Nanobody edits against the Aureispira molecular chaperone Tir

Target, molecular chaperone Tir from Aureispira: MLNYFEKVKSYLLDLGHEIVSEDAGEGMLLITDESKGLMNTMLDCEGEILVIEQHIINLDANQTEAYKRLLQINREVVHGAFVLNEDATKLLFRDTLQLSNLDSNELEGSLNALTIALVENTDELLGWAAKEPVA

Starting nanobody (VHH), numbered sequentially along the chain: DVQLVESGGGLVQAGGSLRLSCAASGFNFSLYILYWGRQAPGKGREWVSGITSNSDIIAYASSVKGRFTISRDNAKNTLYLQMNNLKPEDTALYYCARIRFSGGLFAYWGQGTQVTVSS

Predicted structure:
């Protein structure tokens, strides 16, 4: 039986990431690395798929122009994309990888793409961020 | 107190070069992503280049790729921007910034240094 959780965990540790939470039964890991903009980044083994997801900002209801701009930005993102939660109150970044052939270079590449997306778009993200929790 | 102090700006002819510096204090410089941005008169801020804490990820705006080089010296708490083949459209106030992610996305900016490129 393949143990994808332990494979992903080993790669994260080899890459030097701090694991702040884990649930081996659910196949989930959380990492945080301020130096890379990784804040409670979820890595979730769902069958043969690794889901990598991070909450980026809460969205103000008056930020409708952000949706168009985020779709335009996503065309320039190499791995993953900015996405909305179901009620469009949160902006997330999400990528998916195949677990069966995953190596540490592929995992590193996906996490780096998240870092790059944050760095390149910080000013626009700051402009869209809600100052209060969305109810 | 977080402080970021830019220097090295000035007046230069098109095709020339400048090297900007950003001296940092009041925080552990080596732990943070930094970037250079710029703002031309009457225009919004434009992201120019960013660099991770250990310099393993570096990115540039398409308008400056191949002409500008970002670097950092963590021992000296200093961020640099080498600007070559400068163009009049590079005229702007250049500022460095530290990105904070914990507790919500936020950026700390310096006051900036003026770069003016004459034709």
């Amino acid at each position: 039986m393949l143990n994808y959780f332990e494979k992903v965990k080993s790669y994260l540790l080899d890459l030097g990431h701090e694991i702040v939470s884990e649930d081996a039964g659910e196949g989930m890991l959380l990492i945080t690395d301020e130096s890379k903009g990784l804040m409670n980044t979820m890595l979730d083994c769902e069958g043969e798929i690794l889901v990598i997801e991070q909450h980026i900002i809460n969205l103000d209801a008056n930020q409708t122009e952000a949706y168009k701009r985020l779709l335009q930005i996503n065309r320039e993102v190499v791995h993953g994309a900015f996405v909305l939660n179901e009620d469009a109150t949160k902006l997330l970044f999400r990528d998916t990888l195949q677990l069966s052939n995953l190596d540490s270079n592929e995992l590193e590449g996906s996490l780096n793409a998240l870092t790059i997306a944050l760095v390149e778009n910080t000013d626009e993200l700051l402009g869209w961020a809600a100052k209060e929790p969305v109810a | 107190d977080v402080q970021l102090v830019e220097s090295g700006g000035g007046l230069v002819q098109a095709g020339g070069s400048l090297r900007l510096s950003c001296a940092a204090s009041g925080f552990n410089f080596s732990l943070y992503i930094l970037y250079w941005g710029r703002q031309a008169p009457g225009k919004g801020r434009e992201w120019v280049s960013g660099i991770t804490s250990n310099s393993d990820i570096i990115a540039y705006a398409s308008s400056v790729k191949g002409r500008f080089t970002i670097s950092r010296d963590n021992a000296k708490n200093t961020l640099y921007l080498q600007m070559n083949n400068l163009k009049p459209e590079d005229t702007a106030l250049y500022y460095c910034a530290r990105i904070r992610f914990s507790g919500g996305l936020f950026a700390y900016w310096g006051q900036g240094t003026q770069v003016t490129v004459s034709s």

All structures here, and all calls on whether an edit strengthens, weakens or preserves binding, are computed rather than measured.

Once Y32->K + A59->N + R100->H is introduced, the nanobody is predicted to bind about as tightly as the starting design, which remains the current lead. In CDR1, K32 keeps the tyrosine's contact with target E34 and adds a salt bridge. In CDR2, N59 hydrogen-bonds to target E120 where alanine simply rested against it, and CDR3 position 100 only grazes target E34 either way. Binder F101 and S102 lose their backbone hydrogen bonds to that glutamate, which may cancel the polar gains.

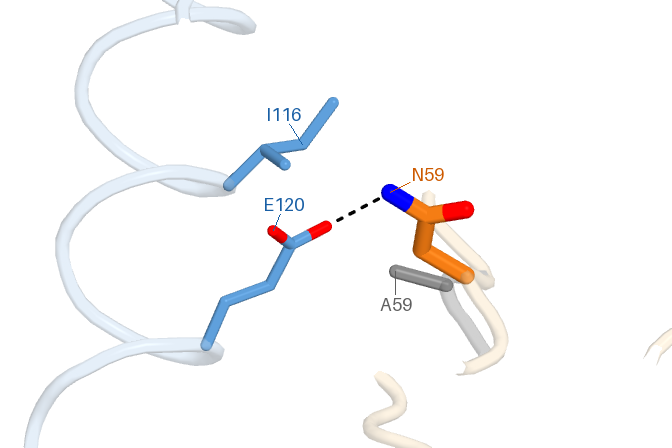
Binder edit A59->N, with the old side chain in gray, the new one in orange and target I116 and E120 in blue. Here and below, any dashes link polar atoms that lie close in one sampled model; the description keeps to bonds found in a majority of the models.

Assuming the binder acquires T52->L, the complex is expected to be about as stable as before. The longer CDR2 side chain rests on target T115, which threonine hardly reached. However, binder I57 gives up that same contact, binder S53 stops packing against target S35, and binder D56 loses its salt bridge to target K36. The exchange looks even, and the edit is not kept.

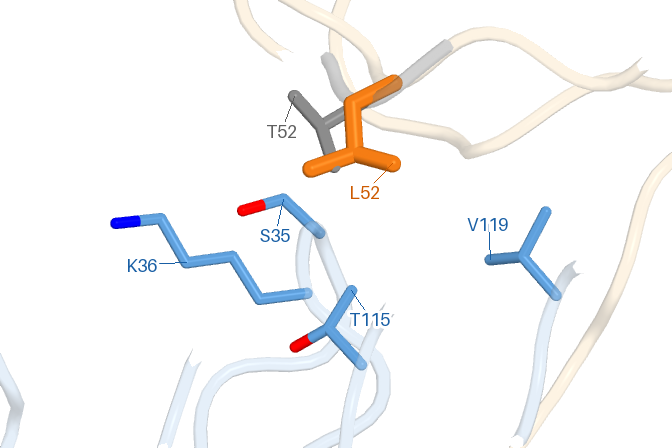
Binder edit T52->L with target S35, K36, T115 and V119.

Basically, I57->V + F101->I + F106->W pushes predicted binding downward, so the current lead stays. In CDR2, V57 keeps target I116 but trades N112 and T115 for V119. In CDR3, I101 no longer reaches target L118, while W106 finds target E132. Binder Y35 also loses its hydrogen bond to target D123, and binder I33 leaves target S35 and K36. The smaller side chains may cover the helix less well, though no edit is isolated.

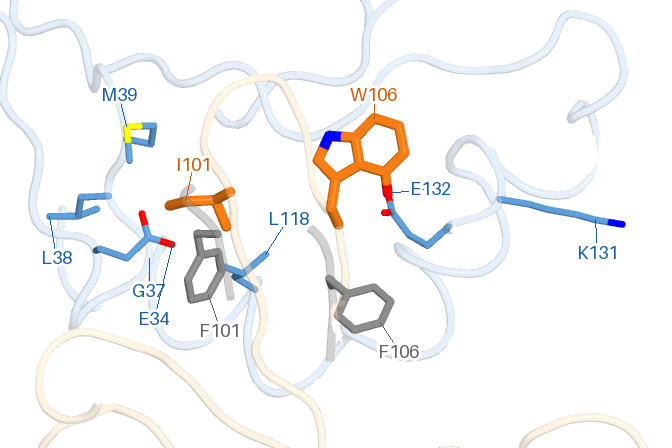
Binder edits F101->I + F106->W with target E34, G37, M39, L118 and E132.

For the G50->T + F101->I + S102->M variant, the computed verdict is strongly detrimental, and it is dropped. No reliable binding arrangement emerges, so only the old contacts offer clues. Binder G50 in CDR2 lies just beside target V119, F101 covers target E34, G37, M39 and L118, and S102 hydrogen-bonds to target E34. Crowding at position 50, a poorer fit at 101 or loss of the serine hydroxyl could each contribute.

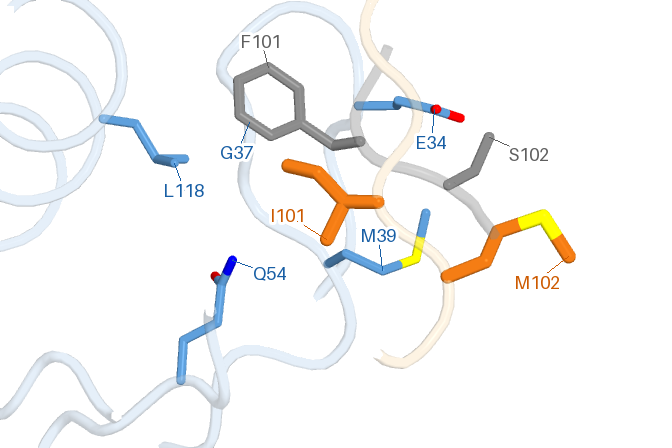
Binder edits F101->I + S102->M with target E34, G37, M39, Q54 and L118.

I57->V + A107->Y probably impairs binding severely, according to the prediction, and neither edit is retained. The variant cannot be placed on the target with confidence. In the current lead, binder I57 lies across target N112, T115 and I116, while A107 in CDR3 just brushes target L126. Valine may thin the first contact and tyrosine may be too bulky for the second.

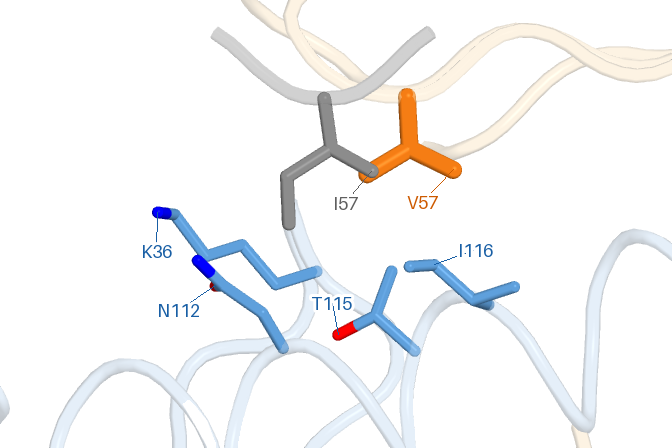
Binder edit I57->V with target K36, N112, T115 and I116.

Once G50->Q is introduced, the nanobody becomes a far weaker binder in the model, with no dependable bound structure. Glycine makes only marginal contact with target V119, yet replacing it is enough to cause the drop. A likely reading is that the absence of a side chain lets the target helix approach closely. G50 stays.

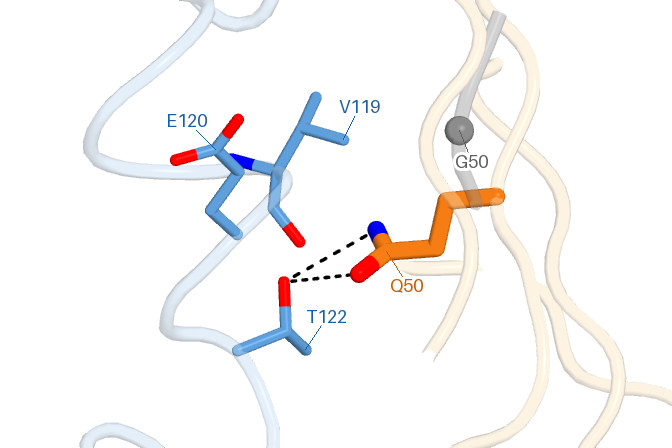
Binder edit G50->Q with target V119, E120 and T122.

Assuming the binder acquires F101->L, the complex is predicted to be more stable, and this variant becomes the current lead. Leucine keeps the backbone hydrogen bond to target E34 and touches the same target residues as phenylalanine: E34, G37, M39 and L118. Nearby, binder L105 now reaches target L118, while binder S102 eases off target M39. Leucine may fit this partly hydrophobic patch more comfortably than the ring while still reaching target L118, which isoleucine missed in an earlier combination.

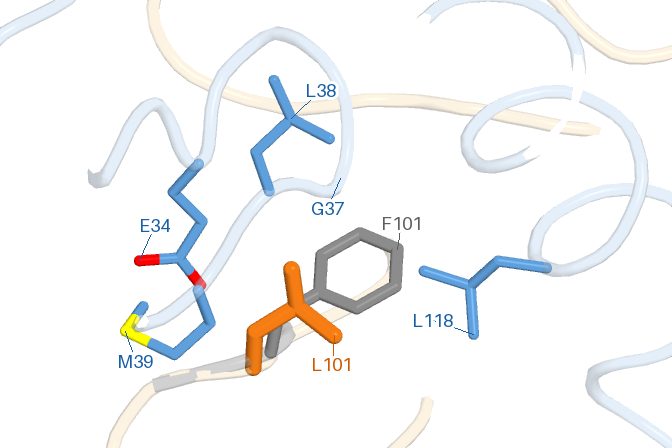
Binder edit F101->L with target E34, G37, L38, M39 and L118.

Basically, Y32->F + S53->Y + L105->F pushes computed binding sharply downward and is set aside. The new contacts are unknown because the modelled complex is unreliable. Before the edits, binder Y32 leans on target E34, S53 in CDR2 hydrogen-bonds to target S35, and L105 in CDR3 nestles among target I57, L118, L125 and L126. Rings at positions 53 and 105 may overfill these sites, but their effects cannot be separated from the hydroxyl lost at 32.

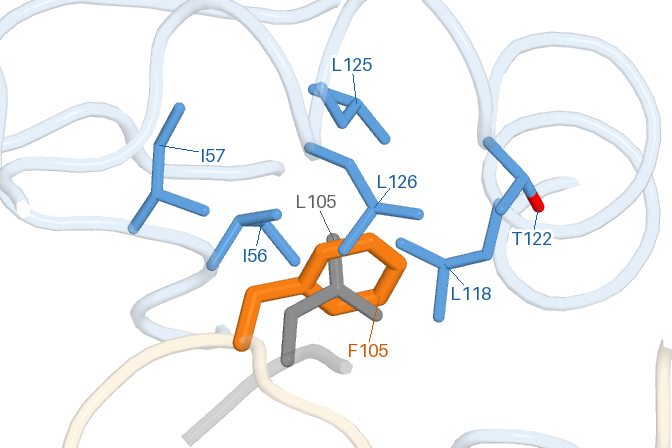
Binder edit L105->F with target I56, I57, L118, T122, L125 and L126.

For the L31->G + T52->I variant, the predicted verdict is beneficial, and both edits join the current lead. L31 in CDR1 only skimmed target E34 and S35, whereas G31 forms a backbone-to-backbone hydrogen bond with S35, perhaps because glycine lets the loop bend more freely. I52 settles against target K36, which threonine scarcely met. Together these gains appear to outweigh losing the salt bridge from binder D56 to target K36 and the contacts of binder I33 and L105 with target S35 and L118, respectively.

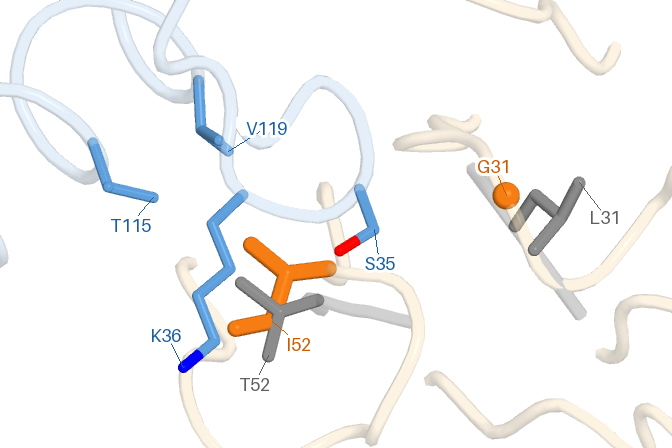
Binder edits L31->G + T52->I with target S35, K36, T115 and V119.

L101->H + L105->F is expected to impair binding greatly and is not carried forward. H101 retains the backbone hydrogen bond to target E34 but packs only against target G37, leaving M39 and L118 uncovered. F105 meets the same residues as leucine did. Further along the helix, binder Y35 shifts its hydrogen bond from target D123 to T122, and binder W47 stops packing against target V119. The contacts suggest that polar histidine suits its site poorly, although F105 could also disturb the fit.

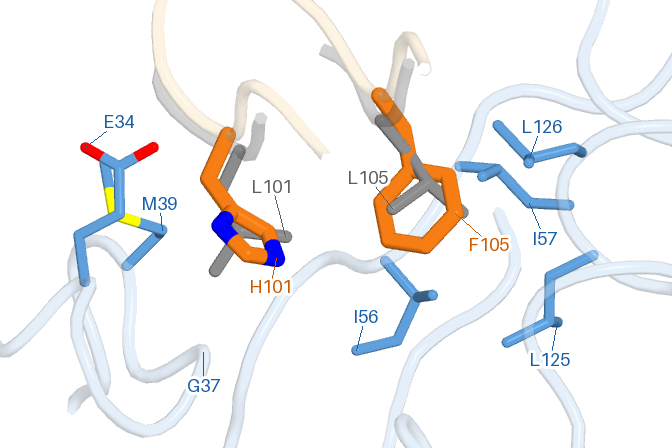
Binder edits L101->H + L105->F with target E34, G37, M39, I57, L125 and L126.

Once I33->R + F106->K is introduced, the nanobody is predicted to be a much weaker binder, and its position on the target becomes uncertain. In the current lead, which is unchanged, I33 in CDR1 sits against target K36 and V119, and F106 rests on target E132. Lysine could in principle pair with that glutamate, but arginine would bring a long, positive side chain up against a valine and a lysine, making it the likelier problem.

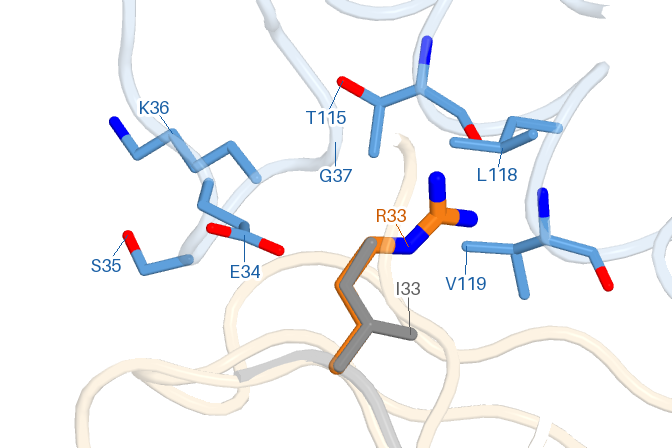
Binder edit I33->R, laid onto the earlier design's pose, with target S35, K36, T115, L118 and V119.

Assuming the binder acquires I33->E, the complex is computed to be far less stable, so the edit is rejected. A negative charge might seem a good match for target K36, but there is no trustworthy structure to show such a pairing. Isoleucine probably supplies a nonpolar surface for target V119 and the hydrocarbon stem of K36, in a spot where burying a carboxylate would be costly.

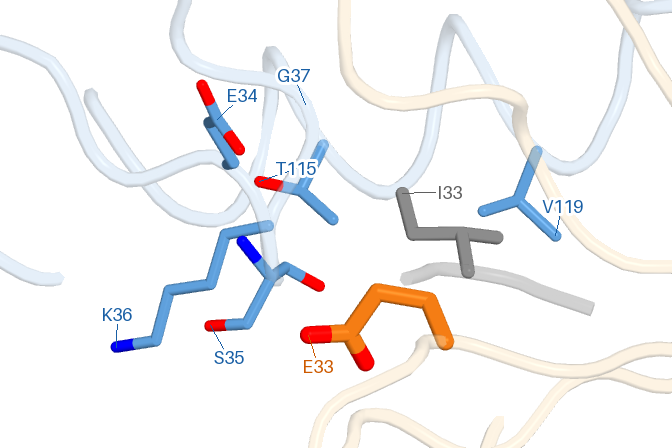
Binder edit I33->E with target E34, S35, K36 and V119.

Basically, I33->N pushes predicted binding steeply downward, again without a credible bound structure, and isoleucine is retained. Asparagine is neutral and roughly similar in size, so charge and length alone cannot explain the losses at this position. All the replacements tried here are polar, which suggests that the site between target K36 and V119 needs a hydrophobic partner.

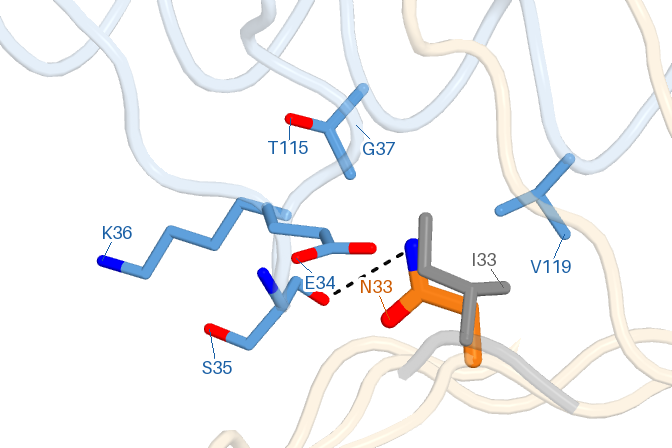
Binder edit I33->N with target K36, G37, T115 and V119.

For the Y32->V + G50->D variant, the modelled verdict is heavily detrimental, and the current lead stands. V32 loses the tyrosine's contact with target E34 and hardly reaches target S35. D50 gains a hydrogen bond to target T122, and binder A59 meets target V119. However, binder I33 comes away from target K36 and V119, and framework W47 loses its hydrogen bond to the backbone of target V119. This fits the idea that a side chain at position 50 displaces the helix, though V32 may share the blame.

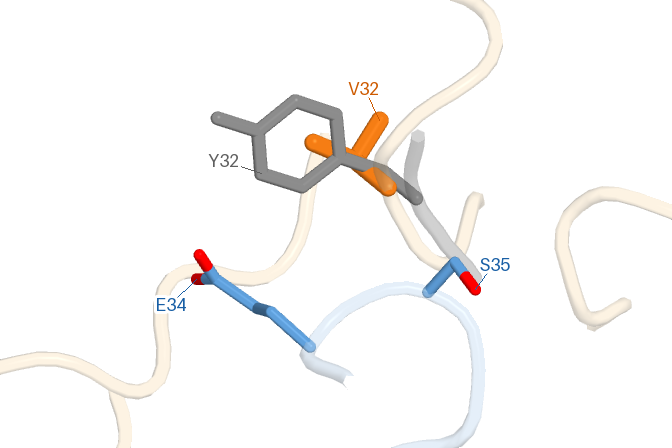
Binder edit Y32->V with target E34 and S35.

S53->G + S102->K + F106->S is predicted to improve binding greatly, and the variant becomes the current lead. G53 gives up serine's packing against target S35 but keeps the bond between their backbones. Position 102, by now only in glancing contact with target E34 and M39, regains a backbone hydrogen bond to E34, and binder R100 forms a salt bridge with the same glutamate. S106 leaves target E132 and only skirts target L126. The edits may let CDR3 settle around target E34, but none can be credited alone, and K102 itself makes no salt bridge.

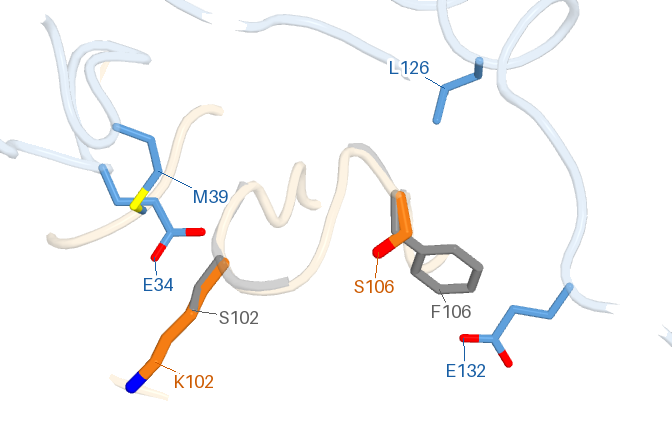
Binder edits S102->K + F106->S with target E34, M39, L126 and E132.

The best design overall carries L31->G + T52->I + S53->G + F101->L + S102->K + F106->S. It is predicted to bind far better than the starting design, and its interface is modelled with confidence.

Its sequence: DVQLVESGGGLVQAGGSLRLSCAASGFNFSGYILYWGRQAPGKGREWVSGIIGNSDIIAYASSVKGRFTISRDNAKNTLYLQMNNLKPEDTALYYCARIRLKGGLSAYWGQGTQVTVSS

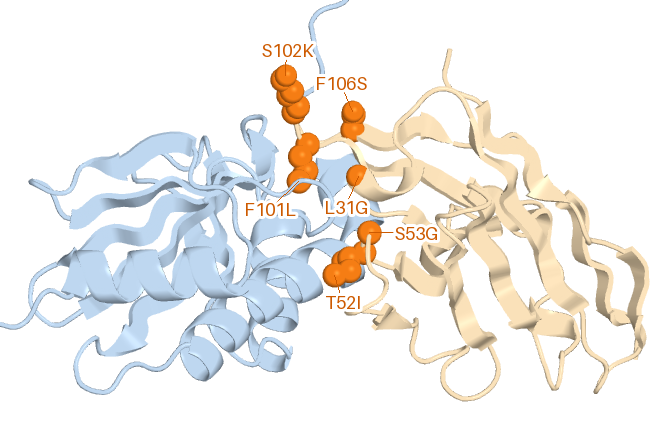
The whole final complex, with the target in pale blue, the binder in pale orange and side chains that differ from the start as orange spheres.

The predictions favor a binder that holds the target loop from E34 to M39 with hydrogen bonds and covers the helical stretch from N112 to L126 with largely hydrophobic side chains. At the loop, binder G31 and G53 bond to the backbone of target S35, and I52 lies against target K36. Target E34 is surrounded by binder Y32, the positive charge of R100 and the backbones of L101 and K102.

For packing, they favor aliphatic residues: binder I33 against target K36 and V119, binder I57 across target N112, T115 and I116, and binder L105 against target I57, L125 and L126. At binder position 101, facing target M39 and L118, leucine is preferred to phenylalanine. The binder aromatics Y35 and W47 add packing and hydrogen bonds between target V119 and D123, although no variant tests them.

The predictions argue most clearly against polar or charged residues at binder position 33 and against replacing G50 with anything as large as the side chains tried. Binder V57, I101, H101 and F105 also look unfavorable, but appear only in combinations. The contacts of binder D56 and F106 seem dispensable, and a new hydrogen bond or salt bridge is not expected to help if it costs the hold on target E34 or V119.